Q: How does a binder grip a surface where acidic side chains crowd around small hydrophobic patches? That is the problem posed by a lipoyl-binding domain-containing protein from Alphaproteobacteria.

The target sequence, possibly one domain of that protein: MSVAPDNVIIGIDATCASVNAYDLVVTDIMVSVGDTVEAEQILMILEYNKVVTEVTAPAPGTVVEILCQLRDEVQVGERLINIRPY

The starting binder, a nanobody: QVQLVESGGGSVQAGGSLRLSCAASGSSVSLLNVGWYRQAPGKQRELVAAINTGGRIFYADFVKGRFTISRDNAKNTVYLQMNSLKPEDTAVYYCKAVKPPAGPGDPGGAYWGQGTQVTVSS

Predicted complex (target, then binder):
């Protein structure tokens, strides 16, 4: 079985349900580099004004890079995780 | 295909306890990322607690050490122990499972239970 080329990456960016959100806090990271993930799987959790936002995988794949740490403040649109699609 | 059945809901007085069960079939619960969600009338469904396949656990701030998520592999069930219940905990509670793909012929998926009502009276 061949694998996808190493240069095929899906970036997963911070989002928030609130249209006025900024300075979201990374409250949990639920995956590690190397994990296989599925669409809709929680990758990490962000919090803004006590409102929880799930950061989920858009497609199945492998986590290749995590670009933030617990308690980081991040902006909407900031790249958080890169996955290689399955 | 994974199926999830919630049970254990009911009516209790404030300060009481309930244990919700999410019984899985079609997959070992050890292969599932499981979350408990709740939805009160007129509100959006919200994440309460989650446990991933590796056993990492998340709790929403509004449960503040009152709820405990756990997994029993022998019974193929994920539990939500709810203590010190408040009227604002009144909602339909749902479990959701996400199964990562595990190779050819073992695709992943996302699955919801039907929900169980929890009602907390003052």
């Amino acid at each position: 079985m061949s694998v996808a080329p190493d240069n095929v990456i899906i970036g997963i960016d911070a989002t928030c349900a609130s249209v006025n959100a900024y300075d979201l806090v990374v409250t949990d990271i639920m995956v590690s580099v190397g994990d296989t993930v599925e669409a809709e799987q929680i990758l990490m959790i962000l919090e803004y004004n006590k409102v929880v936002t799930e950061v989920t995988a858009p497609a199945p794949g492998t986590v290749v890079e995590i670009l933030c740490q617990l308690r980081d403040e991040v902006q909407v649109g900031e790249r958080l995780i890169n996955i290689r699609p399955y | 295909q994974v199926q999830l059945v919630e049970s254990g809901g009911g009516s209790v007085q404030a300060g009481g306890s309930l244990r919700l069960s999410c019984a899985a079939s079609g997959s070992s619960v050890s292969l599932l990322n499981v979350g408990w969600y709740r939805q009160a009338p007129g509100k959006q469904r919200e994440l309460v607690a989650a446990i991933n396949t590796g056993g990492r656990i998340f709790y929403a701030d509004f449960v503040k050490g009152r709820f405990t998520i756990s997994r029993d592999n022998a019974k193929n069930t994920v539990y939500l122990q709810m203590n010190s219940l408040k009227p604002e905990d009144t909602a339909v509670y749902y479990c959701k499972a996400v199964k990562p793909p595990a190779g050819p012929g073992d695709p992943g998926g996302a699955y919801w239970g039907q929900g169980t009502q929890v009602t907390v009276s003052s």

A: Covering a carboxylate strips away water, so a binder generally has to offer hydrogen bonds or positive charge in return, while fitting the nonpolar patches. All structures and outcomes here come from a prediction model, with nothing measured in an assay. Residues are numbered sequentially along each chain, not by an antibody scheme.

Q: What does phenylalanine in place of Pro104 do in the binder's CDR3 loop?

A: Pro104 has no lasting contact with the target. Predicted affinity falls steeply, and the starting design remains the incumbent, the best so far. The new design cannot be placed reliably on the target. Contacts don't explain this, though proline's rigid ring may help shape the loop.

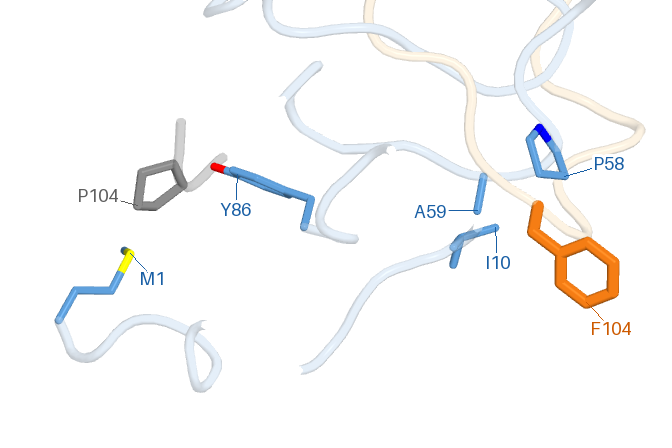
Phenylalanine (new, orange) in place of Pro104 (old, gray), overlaid on the earlier pose, with target residues including Pro58, Ala59 and Tyr86 in blue. These views use one predicted model apiece and draw its polar contacts as dashes; some don't hold up in repeat predictions, and the text doesn't count them.

Q: And glutamine in place of Gly108, in the same loop?

A: Gly108 only grazes the target's Glu38. This design is far inferior by the score, and its position on the target is uncertain. The loop may need glycine's backbone freedom here, or lack room for a side chain.

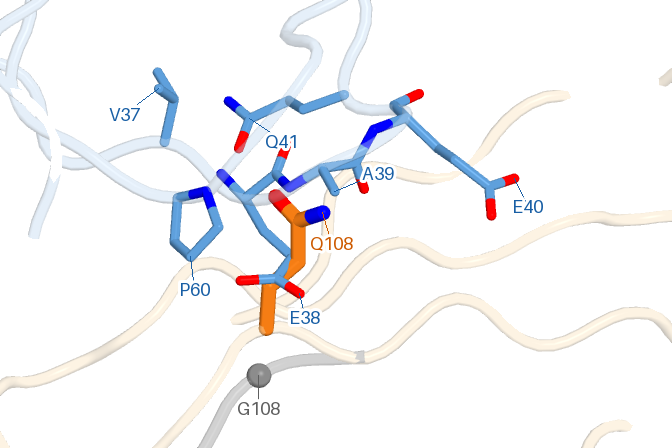
Glutamine in place of Gly108, overlaid on the earlier pose, with target Glu38, Glu40 and Gln41.

Q: What about lysine in place of Pro100?

A: This CDR3 proline rests against the target's Thr36 and Val37. The change is predicted to be harmless but no gain, so the incumbent stays. Lysine just brushes target Thr36 and Glu38, while binder Phe58, Lys96 and Val98 lose their packing against target Val52, Glu40 and Glu38, respectively. The contacts don't explain why these losses are tolerated.

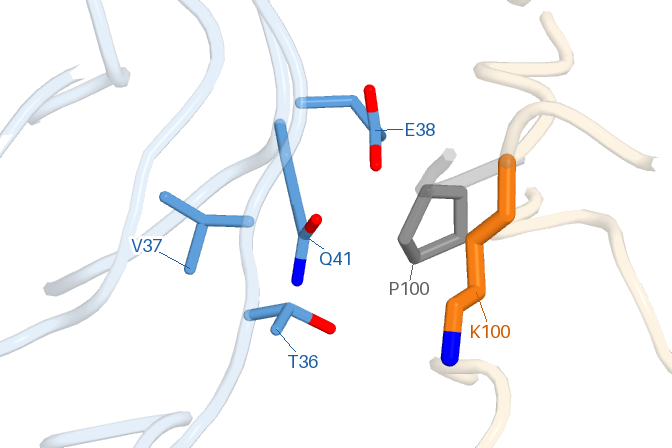
Lysine in place of Pro100, with target Thr36, Val37, Glu38 and Gln41.

Q: Next door, how does arginine in place of Pro101 fare?

A: Pro101 nestles among the target's Thr36, Glu38, Pro60 and Tyr86. The design is expected to be a weaker binder. Arginine makes only glancing contact with Glu38 and Tyr86. Binder Lys96 and Val98 also stop packing against target Glu40, and Pro100 against Thr36. A compact fit seems to matter more here than a charge opposite to Glu38.

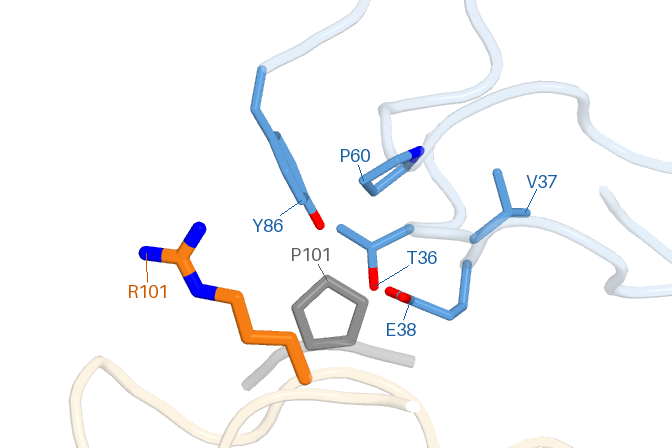
Arginine in place of Pro101, with target Thr36, Glu38, Pro60 and Tyr86.

Q: What happens with leucine in place of Pro104?

A: Again, this proline has no regular partner on the target. The change is predicted to be very harmful, and no dependable binding arrangement emerges. With aromatic and aliphatic replacements both faring badly, the likely loss is proline's constraint on the backbone.

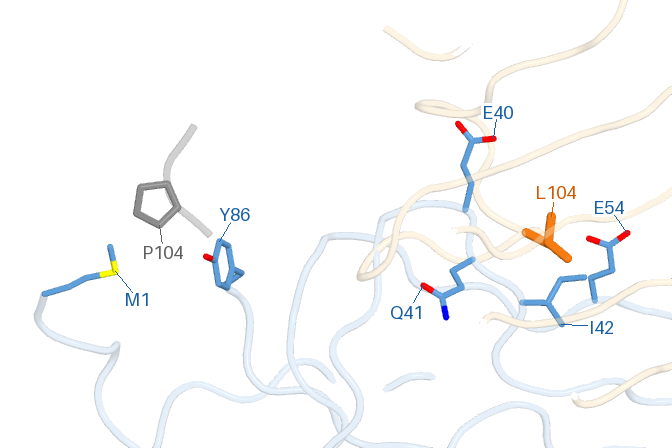
Leucine in place of Pro104, overlaid on the earlier pose, with target residues including Glu40, Gln41 and Tyr86.

Q: And serine in place of Gly103?

A: Gly103, also in CDR3, makes no consistent contact with the target. Predicted affinity rises, and this design becomes the incumbent, so Ser103 is carried forward. Serine finds no steady partner either, leaving the gain unexplained by contacts. It might restrict a flexible part of the loop to a useful shape.

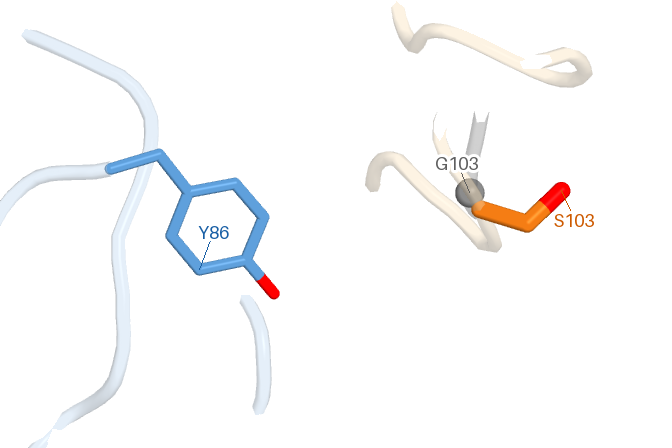
Serine in place of Gly103, with target Tyr86.

Q: Over in CDR2, what does threonine in place of Asn52 do?

A: Asn52 hydrogen-bonds to the backbone of the target's Met30. The design is expected to be a much weaker binder than the incumbent, and the prediction cannot settle on how it docks. Threonine is polar too, but being shorter and branched, it probably cannot reach the same backbone partner.

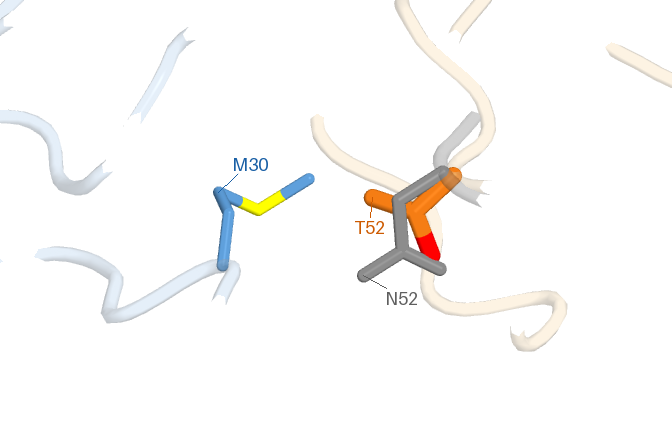
Threonine in place of Asn52, overlaid on the earlier pose, with target Met30.

Q: How about methionine in place of Arg56?

A: This CDR2 arginine forms a salt bridge with the target's Asp28, hydrogen-bonds to the backbone of Ile29 and lies against Met30. Predicted affinity falls sharply, with no trustworthy placement for the binder. Methionine keeps a long, flexible chain but has neither the charge nor the hydrogen-bond donors, which likely accounts for the loss.

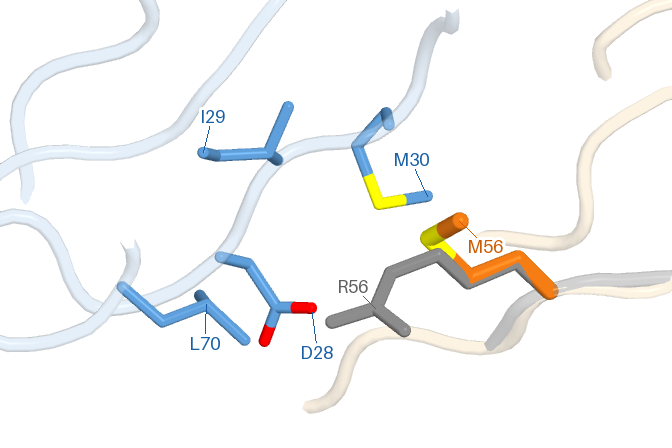
Methionine in place of Arg56, overlaid on the earlier pose, with target Asp28, Ile29, Met30 and Leu70.

Q: Back in CDR3, what comes of isoleucine in place of Gly109?

A: Gly109 lightly touches the target's Glu38. By the score, the design is far inferior. Its docking is too uncertain to read new contacts from, but a bulky, branched residue could distort a stretch of backbone suited to glycine.

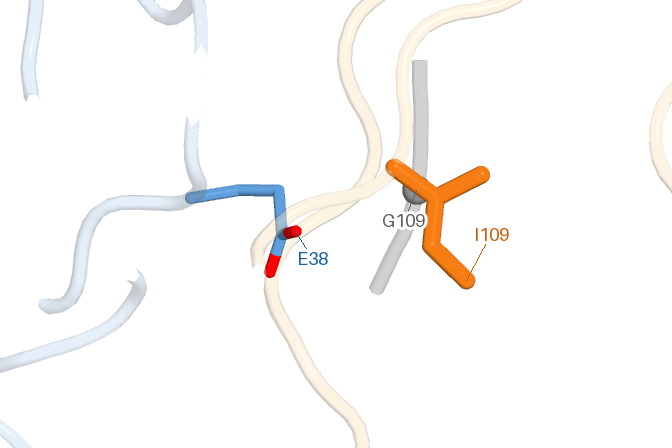
Isoleucine in place of Gly109, overlaid on the earlier pose, with target Glu38.

Q: What about histidine in place of Phe58?

A: Phe58, in CDR2, lies across the target's Asp28, Met30, Ile45 and Val52. The design is superior by the score and becomes the incumbent, carrying both His58 and Ser103. Histidine gives up Val52, keeps the other packing and adds a hydrogen bond to Asp28. A polar ring plausibly suits this border between a hydrophobic patch and a carboxylate.

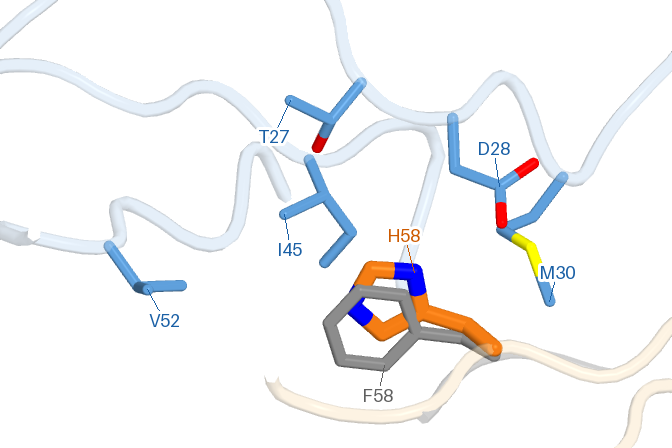
Histidine in place of Phe58, with target Asp28, Met30, Ile45 and Val52.

Q: How does valine in place of Pro101 compare?

A: In the incumbent, Pro101 sits against the target's Thr36, Glu38 and Tyr86. The change is predicted to be very harmful, and the modelled complex is unreliable. Valine is nonpolar and similar in size, which suggests that proline's ring shape or backbone constraint is what counts.

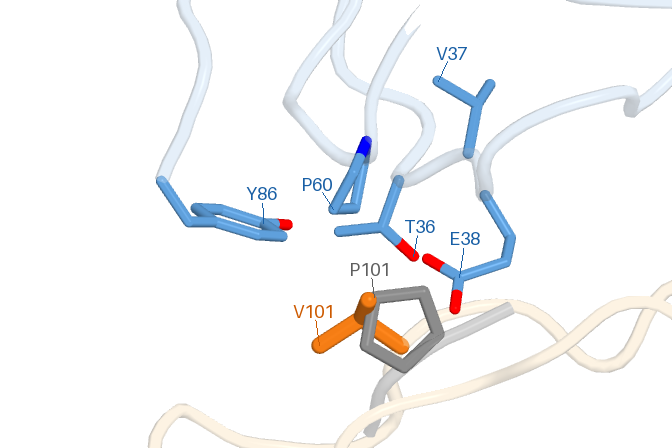
Valine in place of Pro101, with target Thr36, Glu38, Pro60 and Tyr86.

Q: And serine in place of Lys96?

A: Lys96, at the base of CDR3, lies against the target's Glu40 and forms a salt bridge with it. A much weaker binder is expected, and no convincing bound arrangement appears. Short, neutral serine presumably leaves that carboxylate without its countercharge.

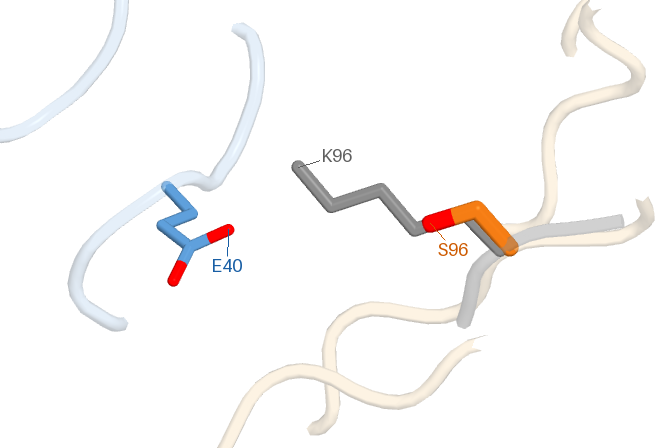
Serine in place of Lys96, overlaid on the earlier pose, with target Glu40.

Q: In CDR1, what does threonine in place of Asn33 do?

A: Asn33 leans on the target's Gln41. Predicted affinity falls a long way. Threonine scarcely reaches Gln41, although binder Pro100 regains contact with target Val37. Asparagine's longer, flat amide probably fits against the glutamine better.

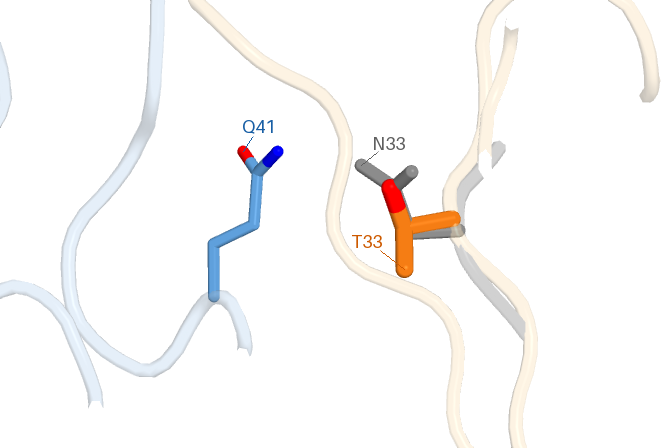
Threonine in place of Asn33, with target Gln41.

Q: What about serine in place of Asn33?

A: The contact at stake is again with the target's Gln41. This design is also far inferior by the score, and it cannot be docked with confidence. Serine is unbranched, so the shared problem is more likely the missing amide and its reach than threonine's branching.

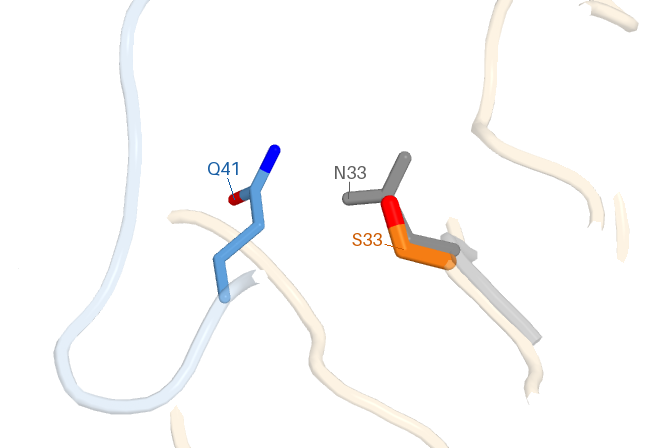
Serine in place of Asn33, with target Gln41.

Q: What happens with serine in place of Pro101?

A: The proline's target neighbours are still Thr36, Glu38 and Tyr86. Predicted affinity falls greatly. Serine keeps only a faint contact with Glu38, and binder Lys96 loses its packing against target Glu40. As with arginine and valine, removing the ring probably costs both local fit and loop rigidity.

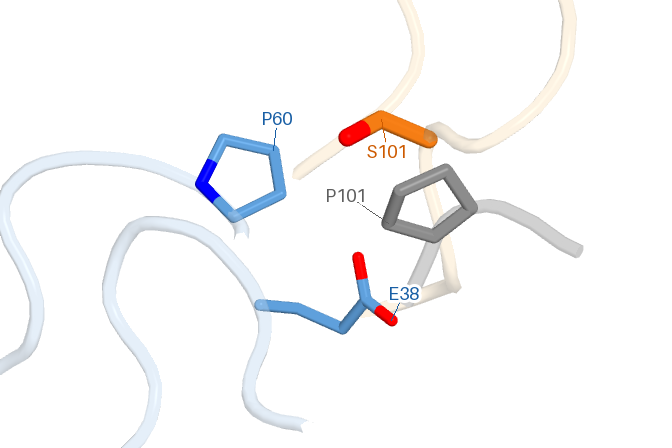
Serine in place of Pro101, with the old binder overlaid on the new pose and target Glu38 and Pro60 drawn.

Q: And threonine in place of Pro100?

A: In the incumbent, Pro100 rests on the target's Thr36. The change is predicted to be harmful. Threonine merely skims target Glu38, while binder Lys96, Val98 and Pro101 lose their packing against target Glu40, Glu38 and Thr36, respectively. Lysine also sheds contacts here, without penalty, in the starting design. Unseating Pro101 may be the difference, but the two changes sit in different backgrounds.

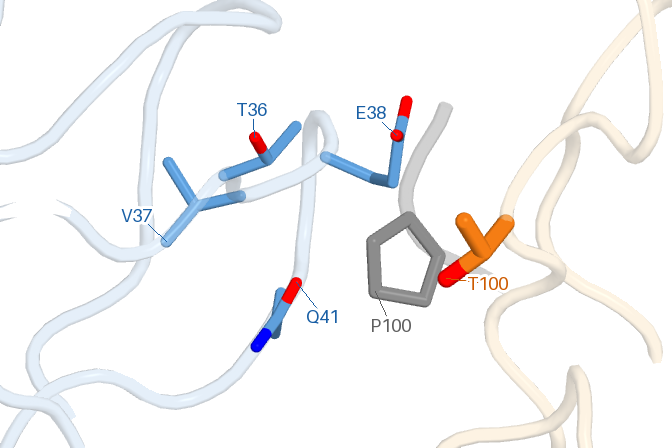
Threonine in place of Pro100, with target Thr36, Val37, Glu38 and Gln41.

Q: Which design comes out best overall?

A: The one with serine in place of Gly103 and histidine in place of Phe58. It is expected to be a much stronger binder than the starting design, and its interface is predicted with confidence.

Its sequence: QVQLVESGGGSVQAGGSLRLSCAASGSSVSLLNVGWYRQAPGKQRELVAAINTGGRIHYADFVKGRFTISRDNAKNTVYLQMNSLKPEDTAVYYCKAVKPPASPGDPGGAYWGQGTQVTVSS

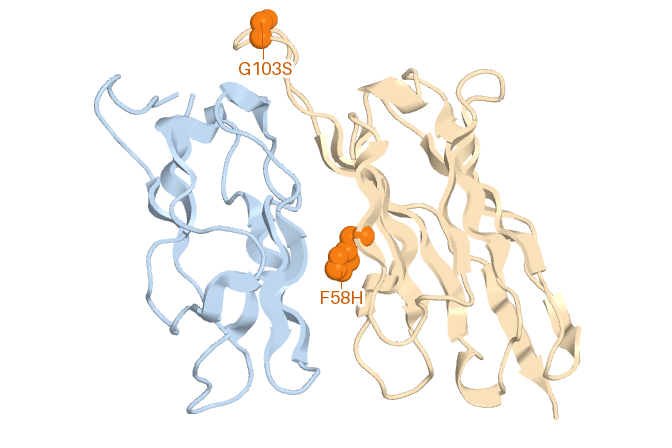
The whole final complex, with the target pale blue, the binder pale orange and the binder's His58 and Ser103 side chains as orange spheres.

Q: So what does this target want from a binder?

A: The predictions favor well-placed partners for its carboxylates: binder Lys96 for target Glu40, and binder Arg56 with the polar ring of His58 for target Asp28. They also favor amides, with binder Asn52 at the backbone of target Met30 and binder Asn33 against target Gln41.

Other modelled contacts are untested by any change. Binder Tyr37 hydrogen-bonds to target Glu54, binder Leu47 covers target Ile42 and Glu54, and binder Val98 and Ala110 pack around target Glu40. Binder Asp61 lies near target Glu47, a possible repulsion.

In CDR3, the predictions favor Pro101 fitted against target Thr36, Glu38 and Tyr86, while Pro100 tolerates lysine better than threonine. They also favor Ser103, Pro104, Gly108 and Gly109, which hardly meet the target and probably act through loop shape. They argue against putting bulky residues at 104, 108 or 109, swapping the amides for short hydroxyl side chains, removing the salt bridges, or adding positive charge merely because the surface is acidic.